# Redesigning a minibinder against a Porphyromonas DUF177 protein

Our target was a DUF177 domain-containing protein from Porphyromonas.

Target sequence: MNAYTISFKSIKQDEETFEFPLDSGFWKRQESDEILDGDVMAIVHVAHGAGGTFELELDFQGTVSVACHRCTAPLTVDVDSVSELVVKYGDEYLDNGDDLIIIPEREGTLDLSEIMYELVLFSLPFTCKHPIDECNPEMLKYLAGSEEAEEDADEWEVDEE

Starting binder sequence: NRLSREELRIRGLKMVEKQKKMAKKVLKKMRKSGASKEKIEEVRKKFERRIRRAEKMAEKKLQ

Predicted structure:
């Protein structure tokens, strides 16, 4: 059982909370082309639901590093999102991307690694860019002659809080 | 923040479209490299799951 697996057979209380640090090792193991690194805490609340289900609330807080869409240098983006899933026992594992996941009752476990990666990824802005005056000017010099930036930049800039 | 519901909907749809484009690109590369039909189907199902998850998450951001 890896560090990102929940055993539902072991949950005897009405609710239980798990903490999963998504550190540099996590992002490297995902072999991510989109998230370069990160320091995100995943807090997963599990409650028994109707009909023998388990209701999961996944709270992600921290930061990730992505490639800036303008200059390609690393860019830090805040992560603050909440997602919900339902887990149910069945004959075979099934995750089709809906809010419901089926796991074999005989093992009663779910590895959350890929799911948490996807939930964090889809919580990020569609395009991530430094404010223009914070981009690496040497990289901009090389890009200016060969690549026209898409005009989607008007819709989103990284918040610098 | 001045983002409207329509702007949030458009951002969610753009993320979904990004995942669809990535799926097409990866699957095309696998077919050109001679990957087995079974490996291609496995990867296709993985992307279908990811796309559906992105769609669900985009729907929830609009509340």
């Amino acid at each position: 059982m890896n560090a990102y697996t929940i055993s539902f057979k072991s949950i005897k209380q009405d609710e239980e909370t798990f903490e999963f640090p998504l550190d540099s090792g996590f992002w490297k193991r995902q072999e991510s082309d989109e998230i370069l690194d990160g320091d995100v805490m995943a807090i997963v609340h599990v409650a028994h639901g109707a009909g023998g289900t388990f209701e999961l609330e996944l709270d992600f807080q921290g930061t990730v590093s992505v490639a800036c869409h303008r200059c390609t240098a690393p860019l830090t983006v805040d992560v603050d999102s909440v997602s919900e899933l339902v887990v149910k026992y069945g004959d075979e594992y099934l995750d089709n991307g809906d809010d419901l996941i089926i796991i074999p009752e005989r093992e009663g476990t779910l590895d959350l690694s890929e799911i948490m990666y996807e939930l964090v990824l889809f919580s990020l802005p569609f395009t991530c860019k430094h404010p223009i005056d914070e981009c690496n000017p040497e990289m901009l010099k090389y890009l200016a002659g060969s690549e026209e930036a898409e005009e989607d930049a008007d819709e989103w800039e990284v918040d610098e809080e | 923040n001045r983002l409207s519901r329509e702007e949030l909907r458009i951002r969610g749809l753009k993320m979904v479209e990004k995942q669809k484009k990535m799926a097409k690109k990866v699957l095309k590369k696998m077919r050109k490299s001679g990957a087995s039909k079974e490996k291609i189907e496995e990867v296709r199902k993985k992307f279908e799951r990811r796309i559906r998850r992105a769609e669900k998450m985009a729907e929830k951001k609009l509340q």

Every structure and binding outcome here was predicted from modelled complexes, and none was measured.

## 1. I10->L

We began in the binder's first helix with I10->L, replacing an isoleucine that had no stable contact with the target. By prediction, this mutant probably bound more strongly than the starting design, and it became the parent for the next replacement.

The leucine made no lasting contact either. Elsewhere, binder Q19 gained a hydrogen bond to target E34 and binder R53 settled against target E118, while binder R52 lost a hydrogen bond to the backbone of target N96. Any benefit was presumably indirect, perhaps because leucine suits a helix better than the beta-branched isoleucine.

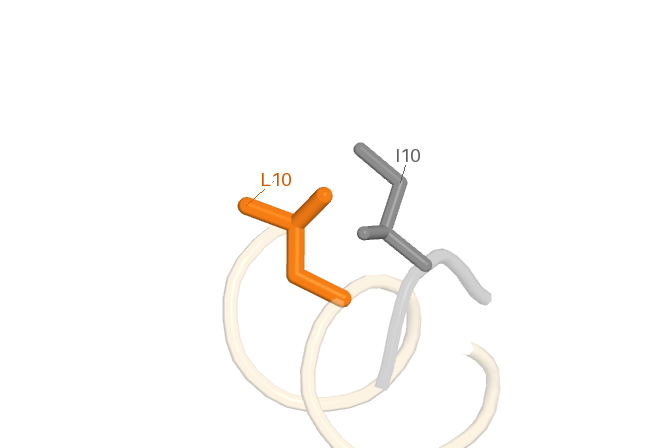
The I10->L site, with the old side chain gray and the new one orange; target residues, otherwise blue, were too distant to draw. In every panel, a dashed line is a polar contact in that particular model; the text goes by what most predictions agree on, which may be fewer bonds.

## 2. K28->R

Further along the first helix, K28->R exchanged one positive side chain for another at a position without a regular target partner. With this replacement, the hold on the target was expected to weaken, so K28 stayed.

The mutant could not be placed reliably on the target, and the parent's contacts offered no explanation.

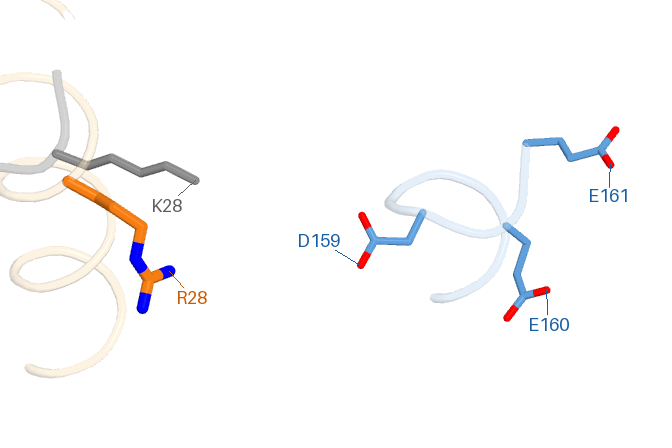
K28->R, shown with target D159, E160 and E161.

## 3. R49->K

R49->K took us to the second helix, where the arginine lay against target D95 and N96 and formed salt bridges with D95, E114 and E118. Predicted affinity turned out lower, and the parent kept R49.

No dependable binding arrangement emerged. Lysine preserved the charge, so the difference may have been geometric: arginine's broad guanidinium group can engage several carboxylates more readily than lysine's single amine.

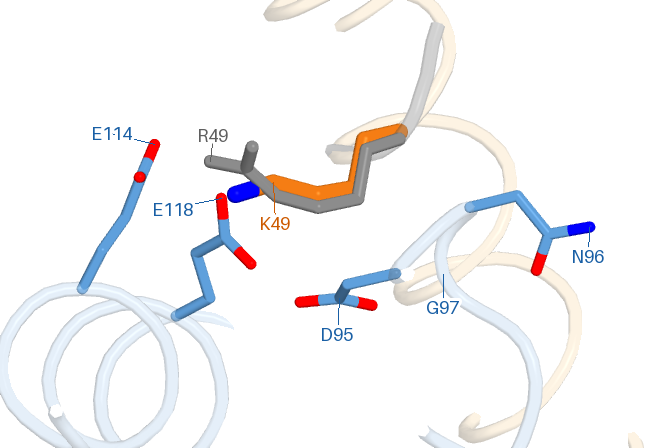
R49->K among target D95, N96, G97, E114 and E118.

## 4. R52->G

One turn along, R52->G removed a side chain that touched target N96 and G97 and paired with the charge of D98. The mutant's modelled grip was looser than before, and it was set aside.

Its position on the target was uncertain. Glycine could not supply the salt bridge, and its flexibility may also have destabilized the helix.

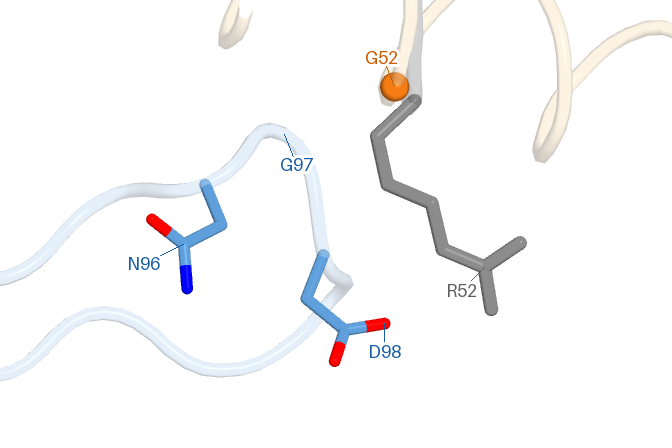
R52->G beside target N96, G97 and D98.

## 5. A54->M

A54->M enlarged a second-helix alanine that sat against target F122. This mutant was predicted to bind far less tightly than the parent, so A54 remained.

The modelling found no convincing way to seat it. Methionine often pairs well with aromatic rings, but where a methyl group already reached the phenylalanine, there was probably no room for a longer chain.

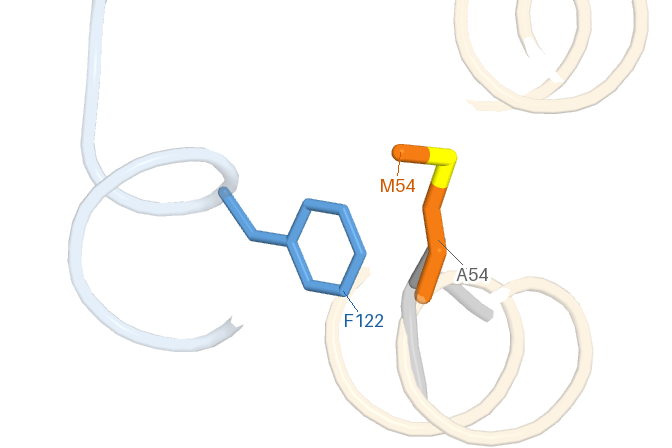
A54->M next to target F122.

## 6. K18->I

Back in the first helix, K18->I replaced a lysine that leaned on target E34 and formed a salt bridge with it. The calculation suggested that this mutant probably bound less strongly, and the parent stood.

There was no trustworthy complex to inspect. A plausible reading was that a nonpolar side chain made a poor substitute for a flexible, charged one near an acidic partner.

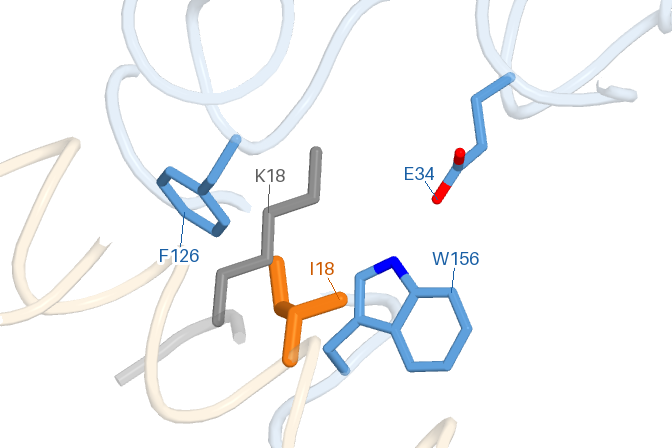
K18->I with target E34, F126 and W156.

## 7. Q19->I

Next door, Q19->I changed a glutamine that hydrogen-bonded to target E34 and touched F122. Once it was applied, the association was predicted to weaken, so Q19 was retained.

The bound arrangement remained unresolved. Isoleucine might have suited the aromatic neighbour, but it had no side-chain hydrogen bond to offer the glutamate, which may have been the cost.

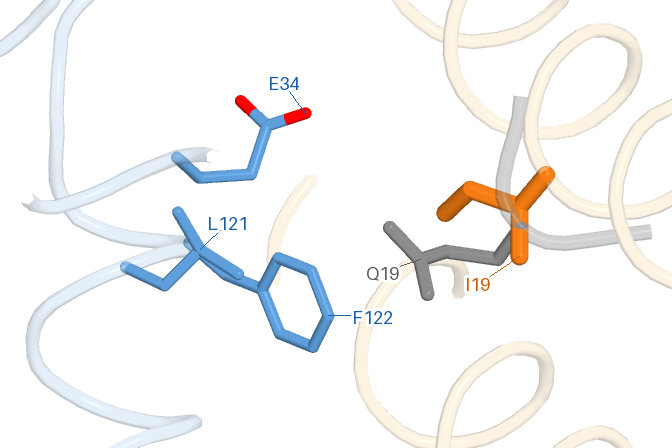
Q19->I near target E34, L121 and F122.

## 8. K61->T

Near the end of the second helix, K61->T shortened a lysine that donated a hydrogen bond to the backbone of target F122. Computed affinity came out lower, and the parent still carried only I10->L.

This mutant had no well-defined placement. Threonine may have been too short to reach the target backbone, and it is also less comfortable in a helix.

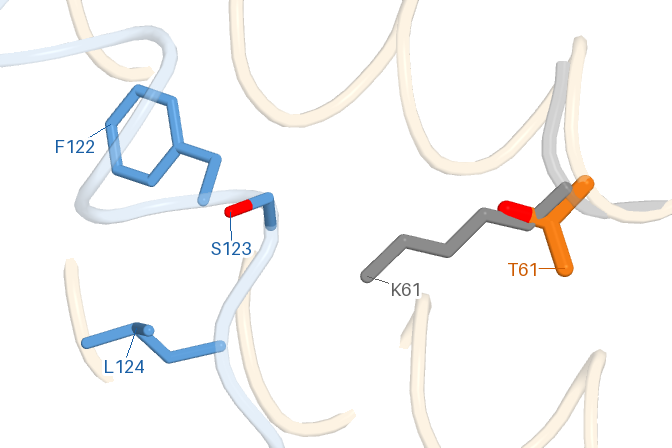
K61->T alongside target F122, S123 and L124.

## 9. M57->F

M57->F put a ring on the second helix, where methionine had rested against target L119, F122 and S123. The predicted grip was tighter than before, making I10->L/M57->F the parent.

Phenylalanine touched the same residues, but the binder shifted. Binder Q19 and K61 lost their hydrogen bonds to target E34 and F122, respectively, and binder R53 lost its packing against target E118. A broad, rigid ring may have covered this largely hydrophobic patch well enough to outweigh those losses.

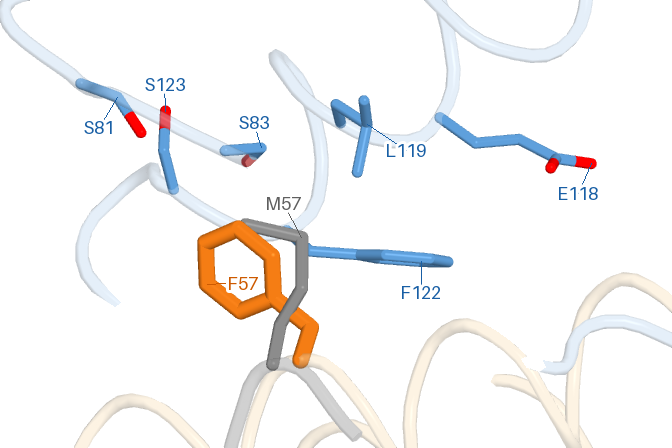
M57->F with target residues including L119, F122 and S123.

## 10. K14->Y

In the first helix, K14->Y replaced a lysine lying against target F126. The mutant was expected to bind about as well as the parent, and it was not carried forward.

Tyrosine kept that contact. Binder L10 and R11 also reached target F126 as binder K18 left it, and binder R2 met target D80. Apparently either a lysine's hydrocarbon stem or an aromatic ring could serve here.

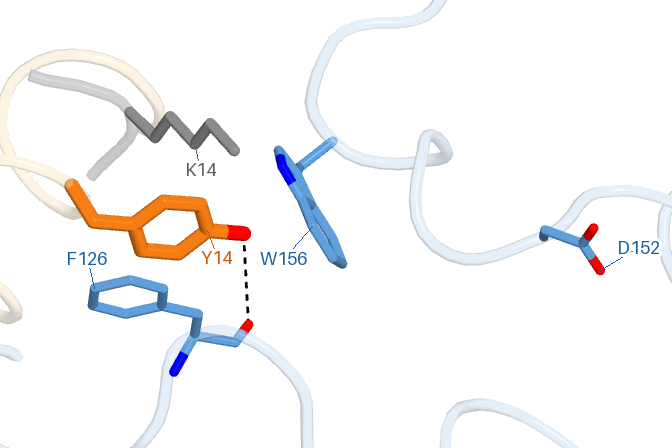
K14->Y with target F126, D152 and W156.

## 11. K18->L

K18->L returned to a first-helix lysine that, in this parent, rested on target F126. According to the prediction, the mutant probably bound much less strongly, so K18 stayed.

Leucine touched both F126 and W156 of the target, and binder R50 gained a salt bridge to target E34. Those added contacts did not explain the drop. Since isoleucine had also fared poorly, this position may have needed charge or polarity near the target's acidic residues.

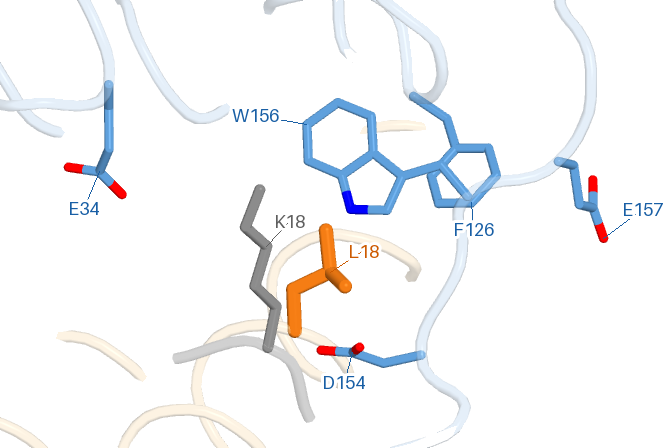
K18->L amid target E34, F126, D154, W156 and E157.

## 12. R50->Q

R50->Q neutralized a second-helix arginine that formed salt bridges with target E114 and E118 and lay along E118 and F122. With this replacement, binding was predicted to weaken sharply, and the parent was kept.

No credible complex was obtained. Shorter and uncharged, glutamine probably could not reproduce arginine's double role of pairing with the acids while covering the neighbouring ring.

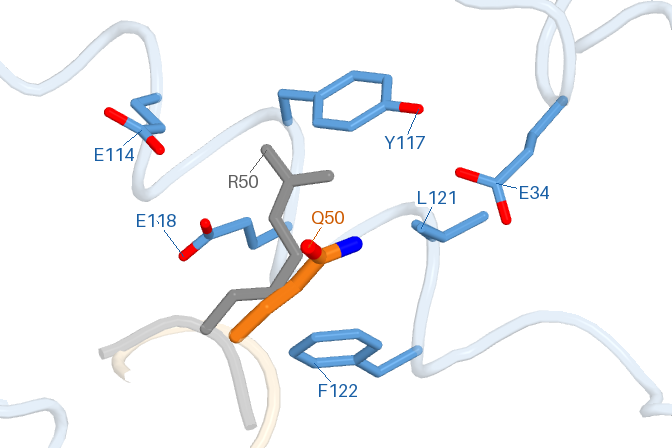
R50->Q overlaid on the parent's pose, with target residues including E114, E118 and F122.

## 13. F57->V

F57->V placed a small, branched side chain where the second helix's phenylalanine met target L119, F122 and S123. Modelled affinity turned out far lower, so F57 was preserved.

Valine reached only target F122, and the binder moved. Binder K46 gained a salt bridge to target E114, but binder K60 lost its own to target D99, and binder R50 came off target F122. Together with the methionine result, this suggested that the position needed enough bulk to span the patch.

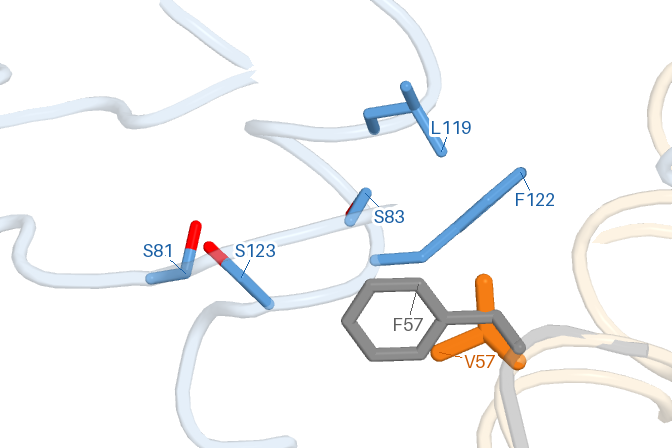
F57->V facing target S81, S83, L119, F122 and S123.

## 14. M15->Y

M15->Y introduced a ring on the first helix, where methionine touched target F122. The computed grip was much looser than before, and M15 stayed.

Tyrosine contacted target L121 as well as F122, while binder R53 traded packing against target L119 for E118. The contacts gave no clear cause, though a rigid ring with a polar tip may have fitted less well than pliable methionine.

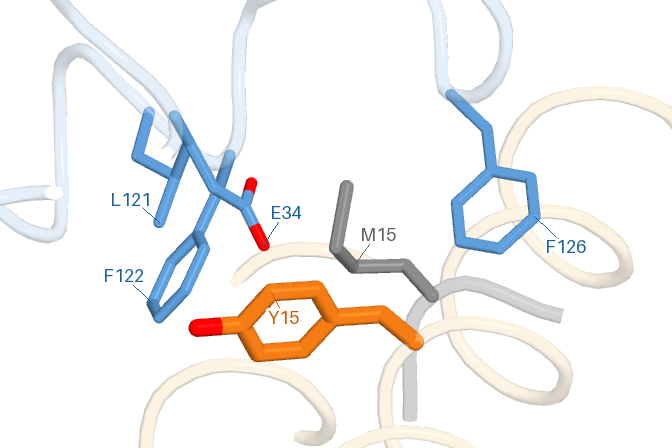
M15->Y near target E34, L121, F122 and F126.

## 15. L3->P

In the binder's N-terminal loop, L3->P replaced a leucine that had no persistent target contact. The mutant was predicted to bind more tightly than the parent, so L3->P/I10->L/M57->F took over that role.

Proline only grazed target D80, but its binder neighbour R2 now nestled against that aspartate. By restricting the backbone, proline may have held the loop in a shape that presented the arginine to the acid.

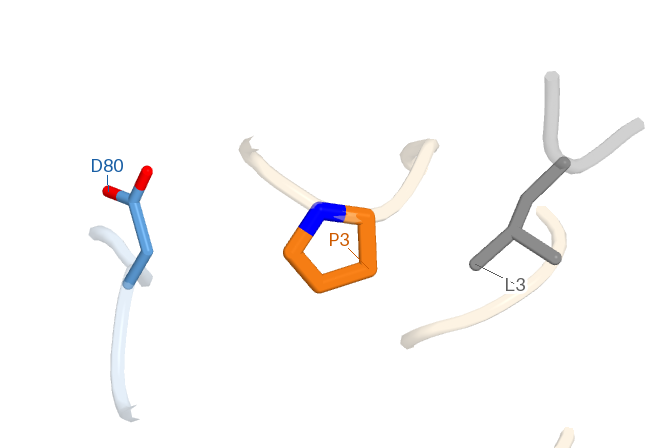
L3->P beside target D80, with the earlier binder superimposed on the new pose.

## 16. E59->R

E59->R reversed the charge of a second-helix glutamate with no consistent partner on the target. As modelled, this mutant probably bound less strongly, and it was dropped.

Arginine found no partner either. Binder R50 gained a salt bridge to target E114 and binder F57 touched target L119, but binder R2 and L8 lost target D80 and S123, respectively. The effect looked indirect, perhaps because the glutamate had helped balance a very positive helix.

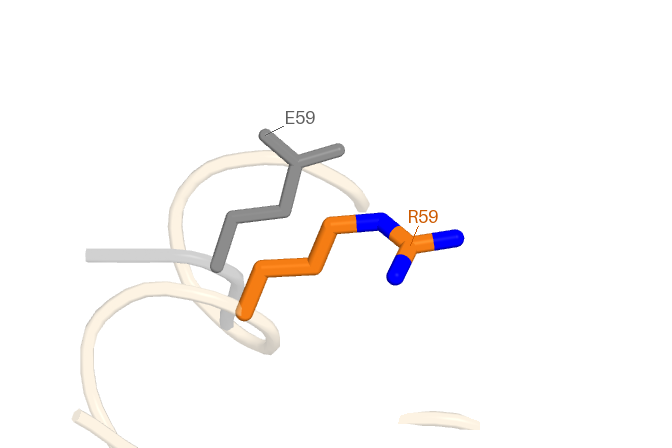
E59->R, with no target residue near enough to show.

## 17. R2->K

In the N-terminal loop, R2->K changed the arginine that lay against target D80 and formed a salt bridge with it. With lysine there, binding was expected to persist roughly unchanged, and the parent kept R2.

Lysine made no stable contact, and binder L8 and R11 lost contacts around target S123 and L124. Meanwhile, binder Q19, K46 and F57 picked up target F122, E114 and L119, respectively. Either these gains compensated, or the salt bridge had contributed little.

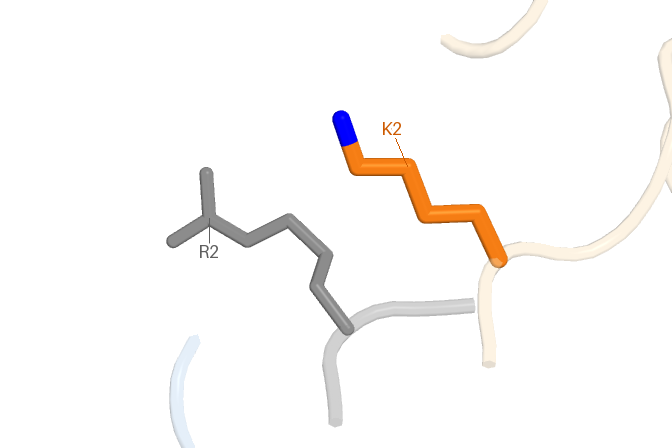
R2->K, with the earlier binder superimposed on the new pose and no target residue close enough to draw.

## What the predictions favored

The best design was L3->P/I10->L/M57->F. It was predicted to bind far better than the start, with a confidently modelled interface.

Final binder sequence: NRPSREELRLRGLKMVEKQKKMAKKVLKKMRKSGASKEKIEEVRKKFERRIRRAEKFAEKKLQ

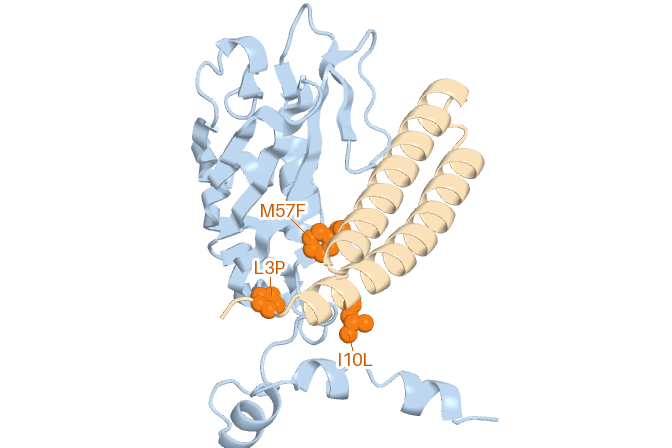
The whole final complex, with the target pale blue, the binder pale orange and the side chains that differed from the start as orange spheres.

The predictions favored a close hydrophobic fit around target F122: a large aromatic at binder position 57, a small alanine at 54 and a flexible methionine at 15. Shrinking the first or enlarging the others was heavily penalized.

Beside that patch, they favored arginines facing the target's acidic D95, D98, E114 and E118. Binder R49, R50, R52 and R53 supplied these, although R53 was never varied, and even lysine fell short at 49. Polar side chains were preferred at binder positions 18, 19 and 61, while 14 accepted lysine or tyrosine and 2 accepted arginine or lysine. Binder P3 and L10 seemed to help indirectly.

The changes to avoid, by these predictions, were crowding target F122, making the binder's polar rim hydrophobic and stripping out its interface arginines. Adding positive charge without a partner, as at binder position 59, was also disfavored.